# Designing a minibinder against a PemK/MazF toxin

Our target is a bacterial PemK/MazF family toxin from a type II toxin-antitoxin system.

Target sequence: MKYKIVIVPFPFDDLSGQKARPAVCLTDEILPYGHLVLAFITSKLSANPSATDFVISSQDADFALTGLKVSSTVRLHRLMTVSSKIITRELGELSKNQWTEMKTACENYLEFEML

The site is an exposed strand edge, flanked by hydrophobic side chains and a pair of arginines. We approach it with a 71-residue minibinder.

Starting design: QINIVLSSSGRPFYRLVETYYYVDPNGEVYPMVVTSFLEVGGEPQDEEDKRLMKAVEKNKPKLEKQLKELQ

Backbone model:
Amino acid sequence: MKYKIVIVPFPFDDLSGQKARPAVCLTDEILPYGHLVLAFITSKLSANPSATDFVISSQDADFALTGLKVSSTVRLHRLMTVSSKIITRELGELSKNQWTEMKTACENYLEFEML
Amino acid sequence: QINIVLSSSGRPFYRLVETYYYVDPNGEVYPMVVTSFLEVGGEPQDEEDKRLMKAVEKNKPKLEKQLKELQ
């Protein structure tokens, strides 16, 4: 699952229902319960992305591999832990180069202790 | 749940933990735990950041006390 770009259900803000949202898997399944850590992906971001934002540009050579339709941003400061069973679809994956750049940016710019 | 944490370099972040529940078509319930980090003094970038900052403001006195204790 690591590097995969997936679709997960997520409740609406007003709890009236749910909608499908894209996310990137940051881990493989965590045994014994088969949980994943995901980061949310958005196409709706302000012009001033933060250091926790990793841009996947439609102009990148590897963009088609992702299965995304438009340039998008991985929101590395918002992480979700869920069962892998809730994933409804795989869109694609990050290339090795994209994954390496994302991990390096997270480690160099955010200085987060990984949970 | 909301608290302050420090990065490895000592930069403070608000840490917010929210639990949502997804019910699948068979009625099975799955918890979805979302952990968010907003840098203290940082600027919100989307509507979710703005929503989270409102929760920060509601808890501001507690969080400011925590921040002073960590420094």
């Amino acid at each position: 699952m690591k590097y995969k770009i997936v679709i997960v259900p997520f409740p609406f803000d007003d709890l009236s229902g749910q909608k499908a949202r894209p996310a990137v898997c940051l881990t493989d399944e965590i045994l014994p319960y088969g949980h994943l850590v995901l980061a949310f992906i958005t196409s709706k971001l302000s012009a001033n992305p933060s250091a926790t934002d990793f841009v996947i540009s439609s102009q990148d050579a590897d963009f088609a591999l992702t299965g995304l339709k438009v340039s998008s941003t991985v929101r590395l400061h918002r992480l979700m832990t869920v069962s892998s069973k809730i994933i409804t679809r795989e869109l694609g994956e990050l290339s090795k180069n994209q994954w390496t750049e994302m991990k390096t940016a997270c480690e160099n710019y955010l200085e987060f202790e990984m949970l | 749940q909301i608290n302050i944490v420090l990065s490895s370099s000592g930069r403070p972040f608000y840490r917010l933990v929210e639990t949502y529940y997804y019910v699948d078509p068979n009625g099975e319930v799955y918890p979805m735990v979302v952990t968010s980090f907003l840098e203290v003094g940082g600027e919100p970038q989307d509507e979710e950041d703005k929503r989270l900052m409102k929760a920060v403001e509601k808890n501001k006195p507690k969080l400011e006390k925590q921040l002073k204790e960590l420094q």

At the outset, the binder's third strand pairs with the target backbone at H77, L79 and T81, while binder D46, E48 and D49 face target R75 and R78. Nothing here comes from an experiment: all structures and effects on binding are computed. Each trial makes substitutions in the best binder so far, the current lead, and is judged against it.

## Trial 1: L6I/V34S

With L6I/V34S, predicted binding is essentially unchanged. Binder V34, in the third strand, rests against target F10, F40 and M80; the small, polar serine keeps only M80. I6, in the first strand, just grazes target E111. Surprisingly, the lost packing carries no evident net cost. The starting design remains the current lead.

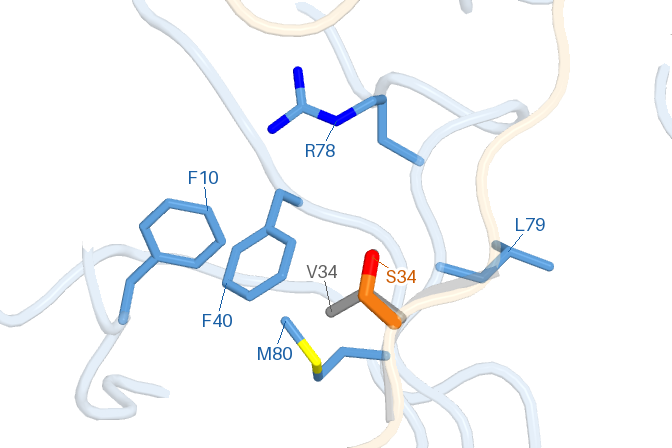
V34S near target F10, F40 and M80, with the old side chain gray, the new one orange and target residues blue. Dashes in these pictures mark polar contacts in a single prediction; the text follows the consensus of the predictions, so the two can differ.

## Trial 2: R11F

R11F leaves predicted affinity about where it was. In the binder's second strand, arginine donates a hydrogen bond to the backbone of target Y109, whereas phenylalanine finds no lasting partner. That bond appears dispensable, and we keep the current lead.

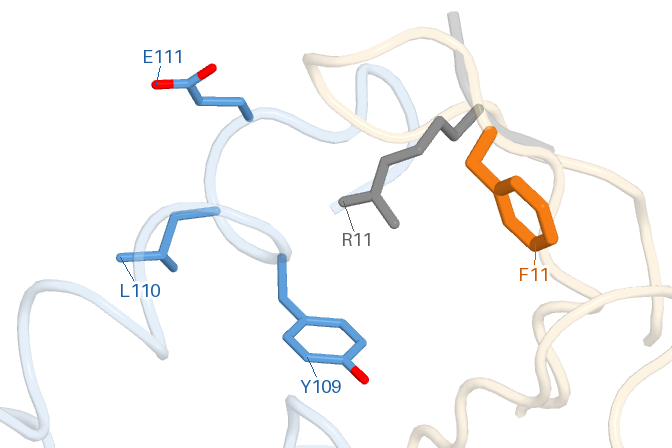
R11F beside target Y109, L110 and E111.

## Trial 3: S8N/V33T

The calculation has no real preference for or against S8N/V33T. Binder loop position 8 only brushes target E111 with either side chain. Position 33 bonds to target T81 through its backbone, which threonine, shaped much like valine, preserves. Neither substitution is retained.

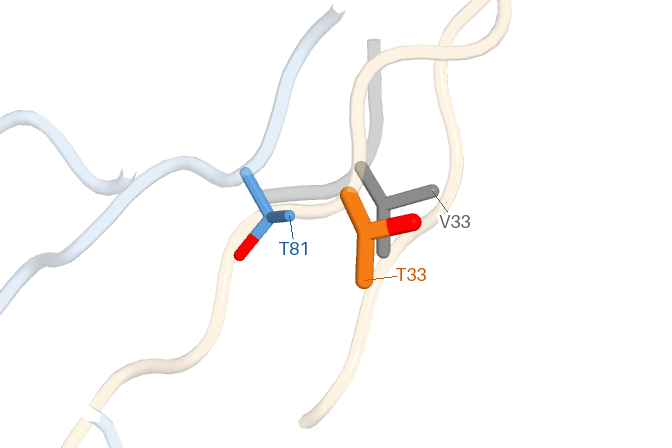
V33T opposite target T81.

## Trial 4: V34F/S36N

V34F/S36N comes out ahead in the prediction. Binder F34 keeps valine's contacts with target F10, F40 and M80 and extends to P11. Further along the strand, N36 gives up serine's hydrogen bond to target R78, while binder D49 gains a salt bridge there. A larger ring covering more hydrophobic surface is a plausible explanation, though neither substitution is tested alone. This pair becomes the current lead.

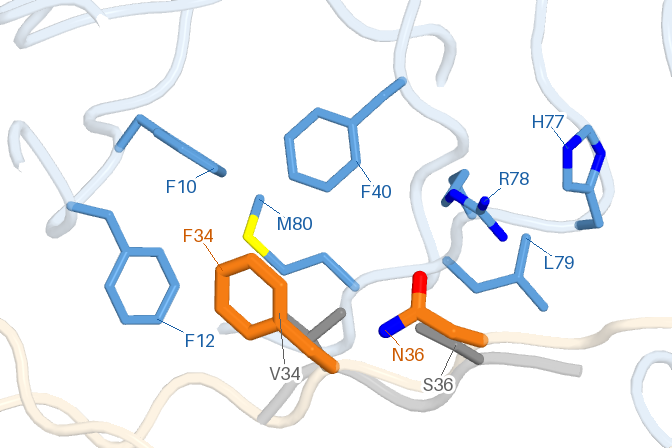
V34F/S36N among target F10, F40, R78 and M80.

## Trial 5: F37M

Predicted affinity falls with F37M. Binder F37, in the third strand, lies against target H77, L79 and F112. Methionine holds the backbone hydrogen bond to H77 but loses L79, suggesting that a flexible chain fills this space less well than a flat ring. F37 stays.

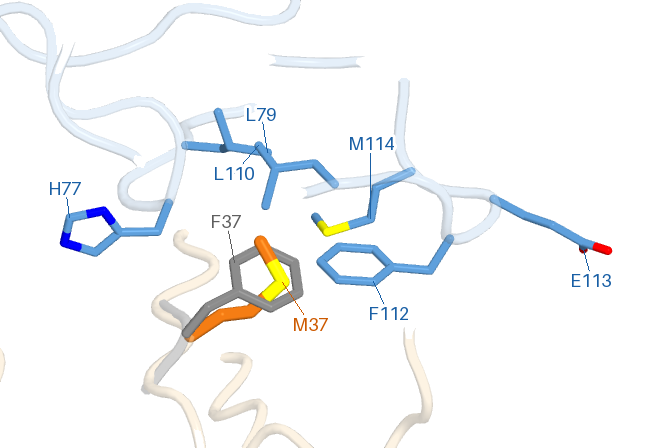
F37M near target H77, L79 and F112.

## Trial 6: V5E/N36H

V5E/N36H is disfavored by the calculation. Binder V5, in the first strand, touches target F112, a hydrophobic contact that charged glutamate does not maintain. H36 leans on target R78, but binder D46 and E48 lose their contacts with that arginine. Either substitution could be responsible, and both are dropped.

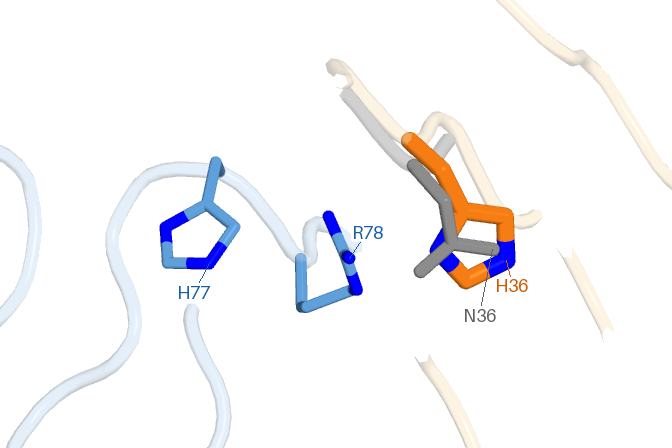
N36H beside target H77 and R78.

## Trial 7: N36E/D46Q

For N36E/D46Q, predicted binding is weaker. Binder E36 gains a salt bridge to target R78. However, the loop residue D46 had bridged both target R75 and R78, and neutral glutamine instead hydrogen-bonds to R75 and the K44 backbone. Binder D49 also loses its bridge. Relocating the negative charge seems a poor trade, so the current lead stands.

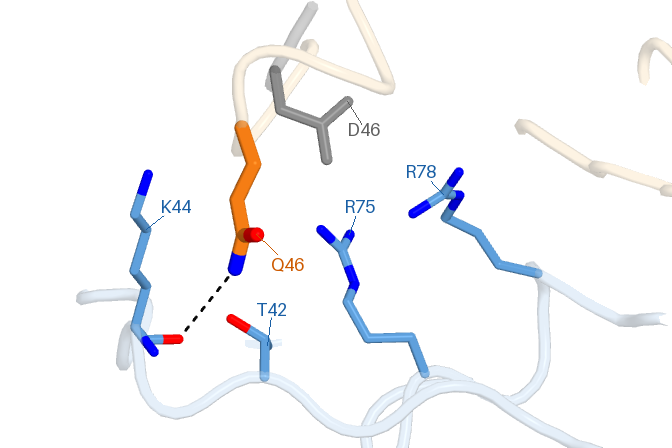
D46Q near target K44, R75 and R78.

## Trial 8: Y20D/D49E

Y20D/D49E falls far behind in the prediction and is set aside. In the current lead, binder Y20 in the second strand meets target F12, and D49 in the helix pairs with target R78. The variant cannot be placed reliably, so its contacts are unknown. Exchanging a ring for a charge beside phenylalanine may be costly, but that is conjecture.

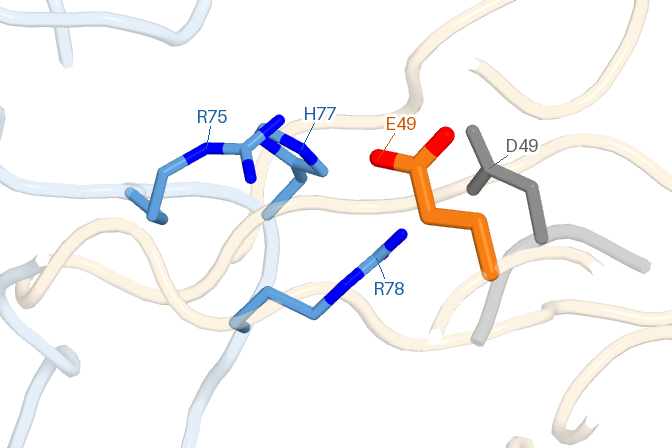
D49E laid onto the earlier design's pose, near target R75, H77 and R78.

## Trial 9: R15Y/D49E

R15Y/D49E is expected to reduce affinity. Binder position 15, in the second strand, makes no persistent target contact before or after. The longer E49 keeps the salt bridge to target R78, adds one to R75 and hydrogen-bonds to H77. These richer contacts do not explain the decline, and we carry neither substitution forward.

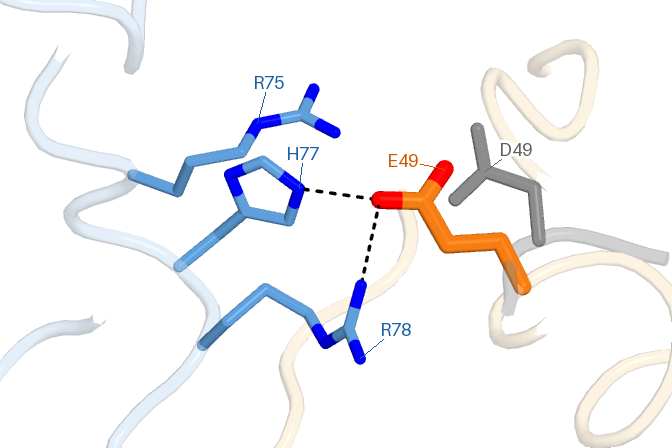
D49E with target R75, H77 and R78.

## Trial 10: S8K

S8K comes out level in the prediction. In the current lead, binder S8 touches target N108 and hydrogen-bonds to its backbone; lysine lies against E107 instead. This loop apparently accepts different polar side chains, and serine stays.

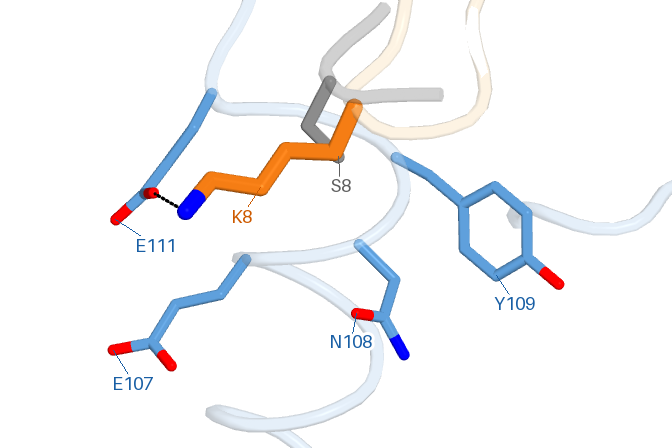
S8K near target E107 and N108.

## Trial 11: Y30N/D49Y

Predicted affinity drops sharply with Y30N/D49Y. Binder Y30, in the third strand, spreads across target S83, K85 and I86, while the smaller asparagine scarcely reaches S83. Y49 forfeits the salt bridge to target R78 and finds no replacement. Both losses may matter, and the current lead is unchanged.

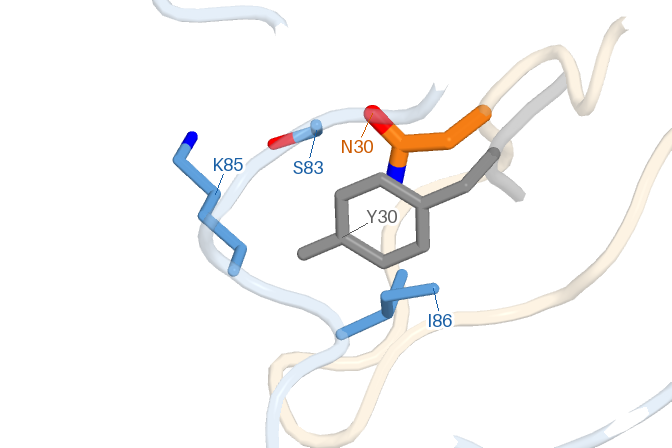
Y30N beside target S83, K85 and I86.

## Trial 12: R15N/V33I

R15N/V33I is strongly disfavored by the calculation and is not kept. Binder position 15 still has no stable target partner, and I33 retains the backbone bond to target T81. The contacts offer no explanation; an effect on the binder's own sheet is one possibility.

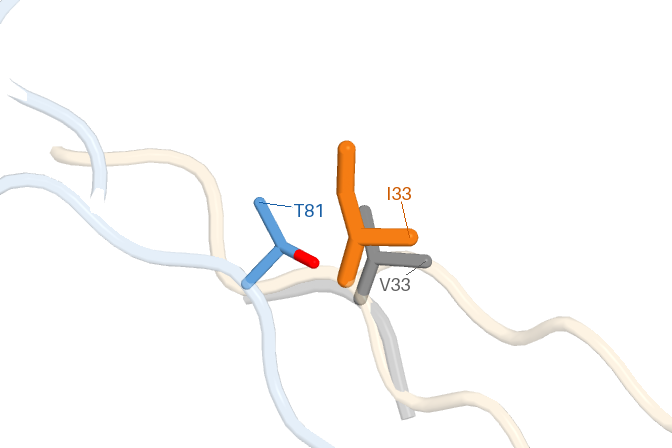
V33I opposite target T81.

## Trial 13: V5L/F37M

With V5L/F37M, predicted binding weakens. Binder L5 loses valine's contact with target F112. M37 now touches target H77, L79 and L110, but also lets go of F112. Since F37M alone already lowers predicted affinity, it may account for this result too. We stay with the current lead.

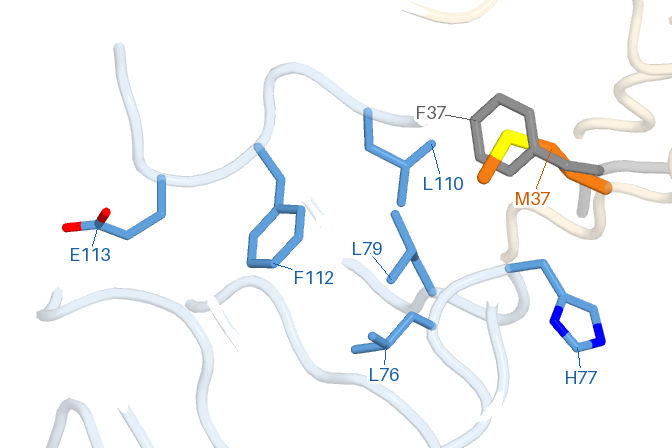
F37M among target H77, L79, L110 and F112.

## Trial 14: M32Q/E48S

M32Q/E48S makes little difference to predicted affinity. In the third strand, binder M32 contacts target P11 and M80; glutamine keeps M80, trades P11 for I86 and hydrogen-bonds to the P9 backbone. In the helix, S48 sits against target R78 as glutamate did. The exchanges may simply balance, and neither is adopted.

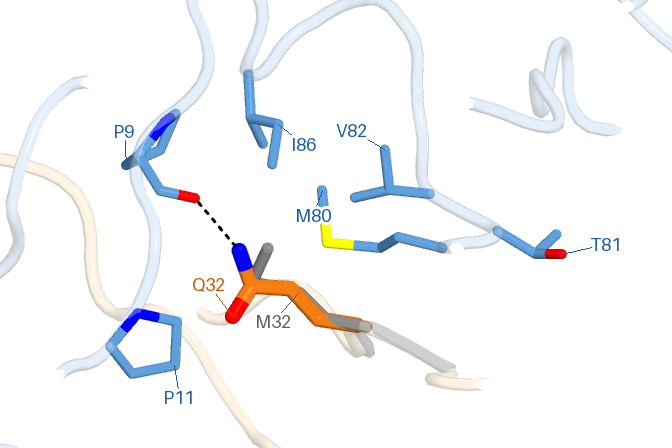
M32Q near target P9, P11, M80 and I86.

## Trial 15: R11K/D46L

R11K/D46L comes out behind in the prediction. Binder position 11 is only marginally in contact either way. L46 lies along target R75 but cannot form aspartate's salt bridges to R75 and R78. Together with trial 7, this suggests that the charge at 46 matters, although neither trial isolates it. The current lead holds.

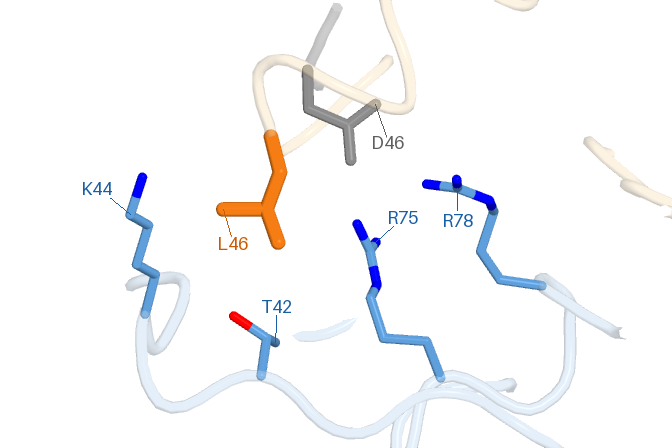
D46L beside target R75 and R78.

## Trial 16: F37R

Predicted binding is much weaker with F37R. The binder's arginine keeps the backbone bond to target H77 and gains a salt bridge to E113, but abandons the packing against H77, L79 and F112. An ion pair apparently cannot replace that nonpolar fit, so phenylalanine remains.

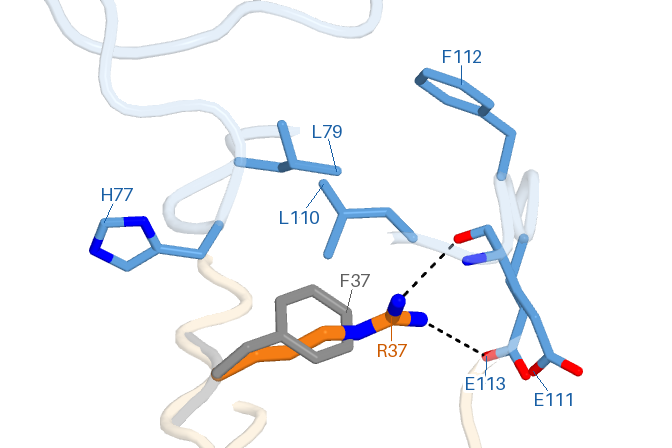
F37R near target H77, L79, F112 and E113.

## Trial 17: E48V

E48V is expected to enhance affinity. In the binder's helix, glutamate rests against target R78 without a steady salt bridge, and valine keeps that contact, so the contacts alone do not explain the gain. A small hydrophobic group may better suit the arginine's hydrocarbon stem, which would fit the lack of gain with serine in trial 14. E48V joins the current lead.

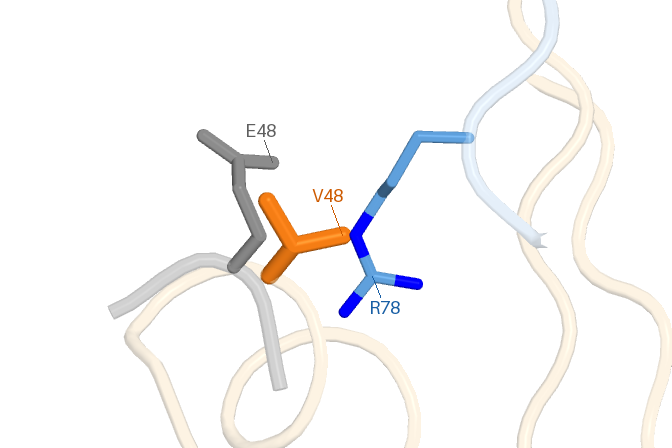
E48V beside target R78.

## The resulting design

The best design carries V34F/S36N/E48V. It comes out far ahead of the start in the prediction, with a confidently modelled interface.

Final sequence: QINIVLSSSGRPFYRLVETYYYVDPNGEVYPMVFTNFLEVGGEPQDEVDKRLMKAVEKNKPKLEKQLKELQ

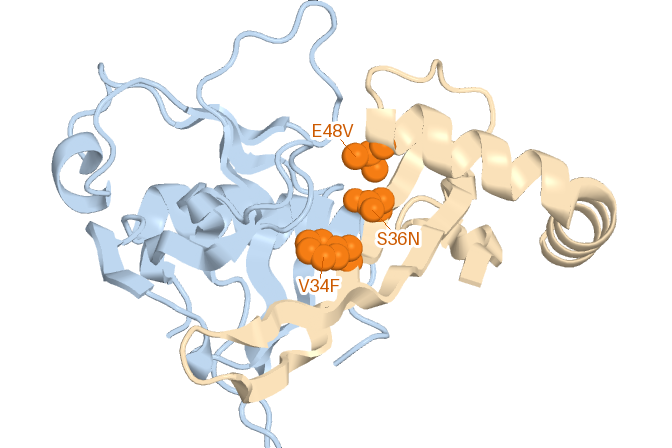
The whole final complex, with the target pale blue, the binder pale orange and side chains that differ from the start as orange spheres.

## What this target wants

The predictions favor a binder strand whose positions 33, 35 and 37 pair with the backbone of target T81, L79 and H77, with aromatic side chains around it. Binder F37, against target H77 and L79, has the clearest support. F34, on target F12, F40 and M80 in the final model, arrives together with N36 and shares the credit. Binder Y20 and Y30 look worth preserving, though they are only changed in pairs.

Facing target R75 and R78, the predictions favor aspartates at binder positions 46 and 49, with a hydrophobic valine at 48. Positions 8 and 11 appear tolerant.

The calculations argue against methionine or arginine at 37, and suggest caution about neutralizing D46, replacing D49 or altering R15, despite its lack of target contacts. Above all, they warn against giving up aromatic packing to gain a salt bridge.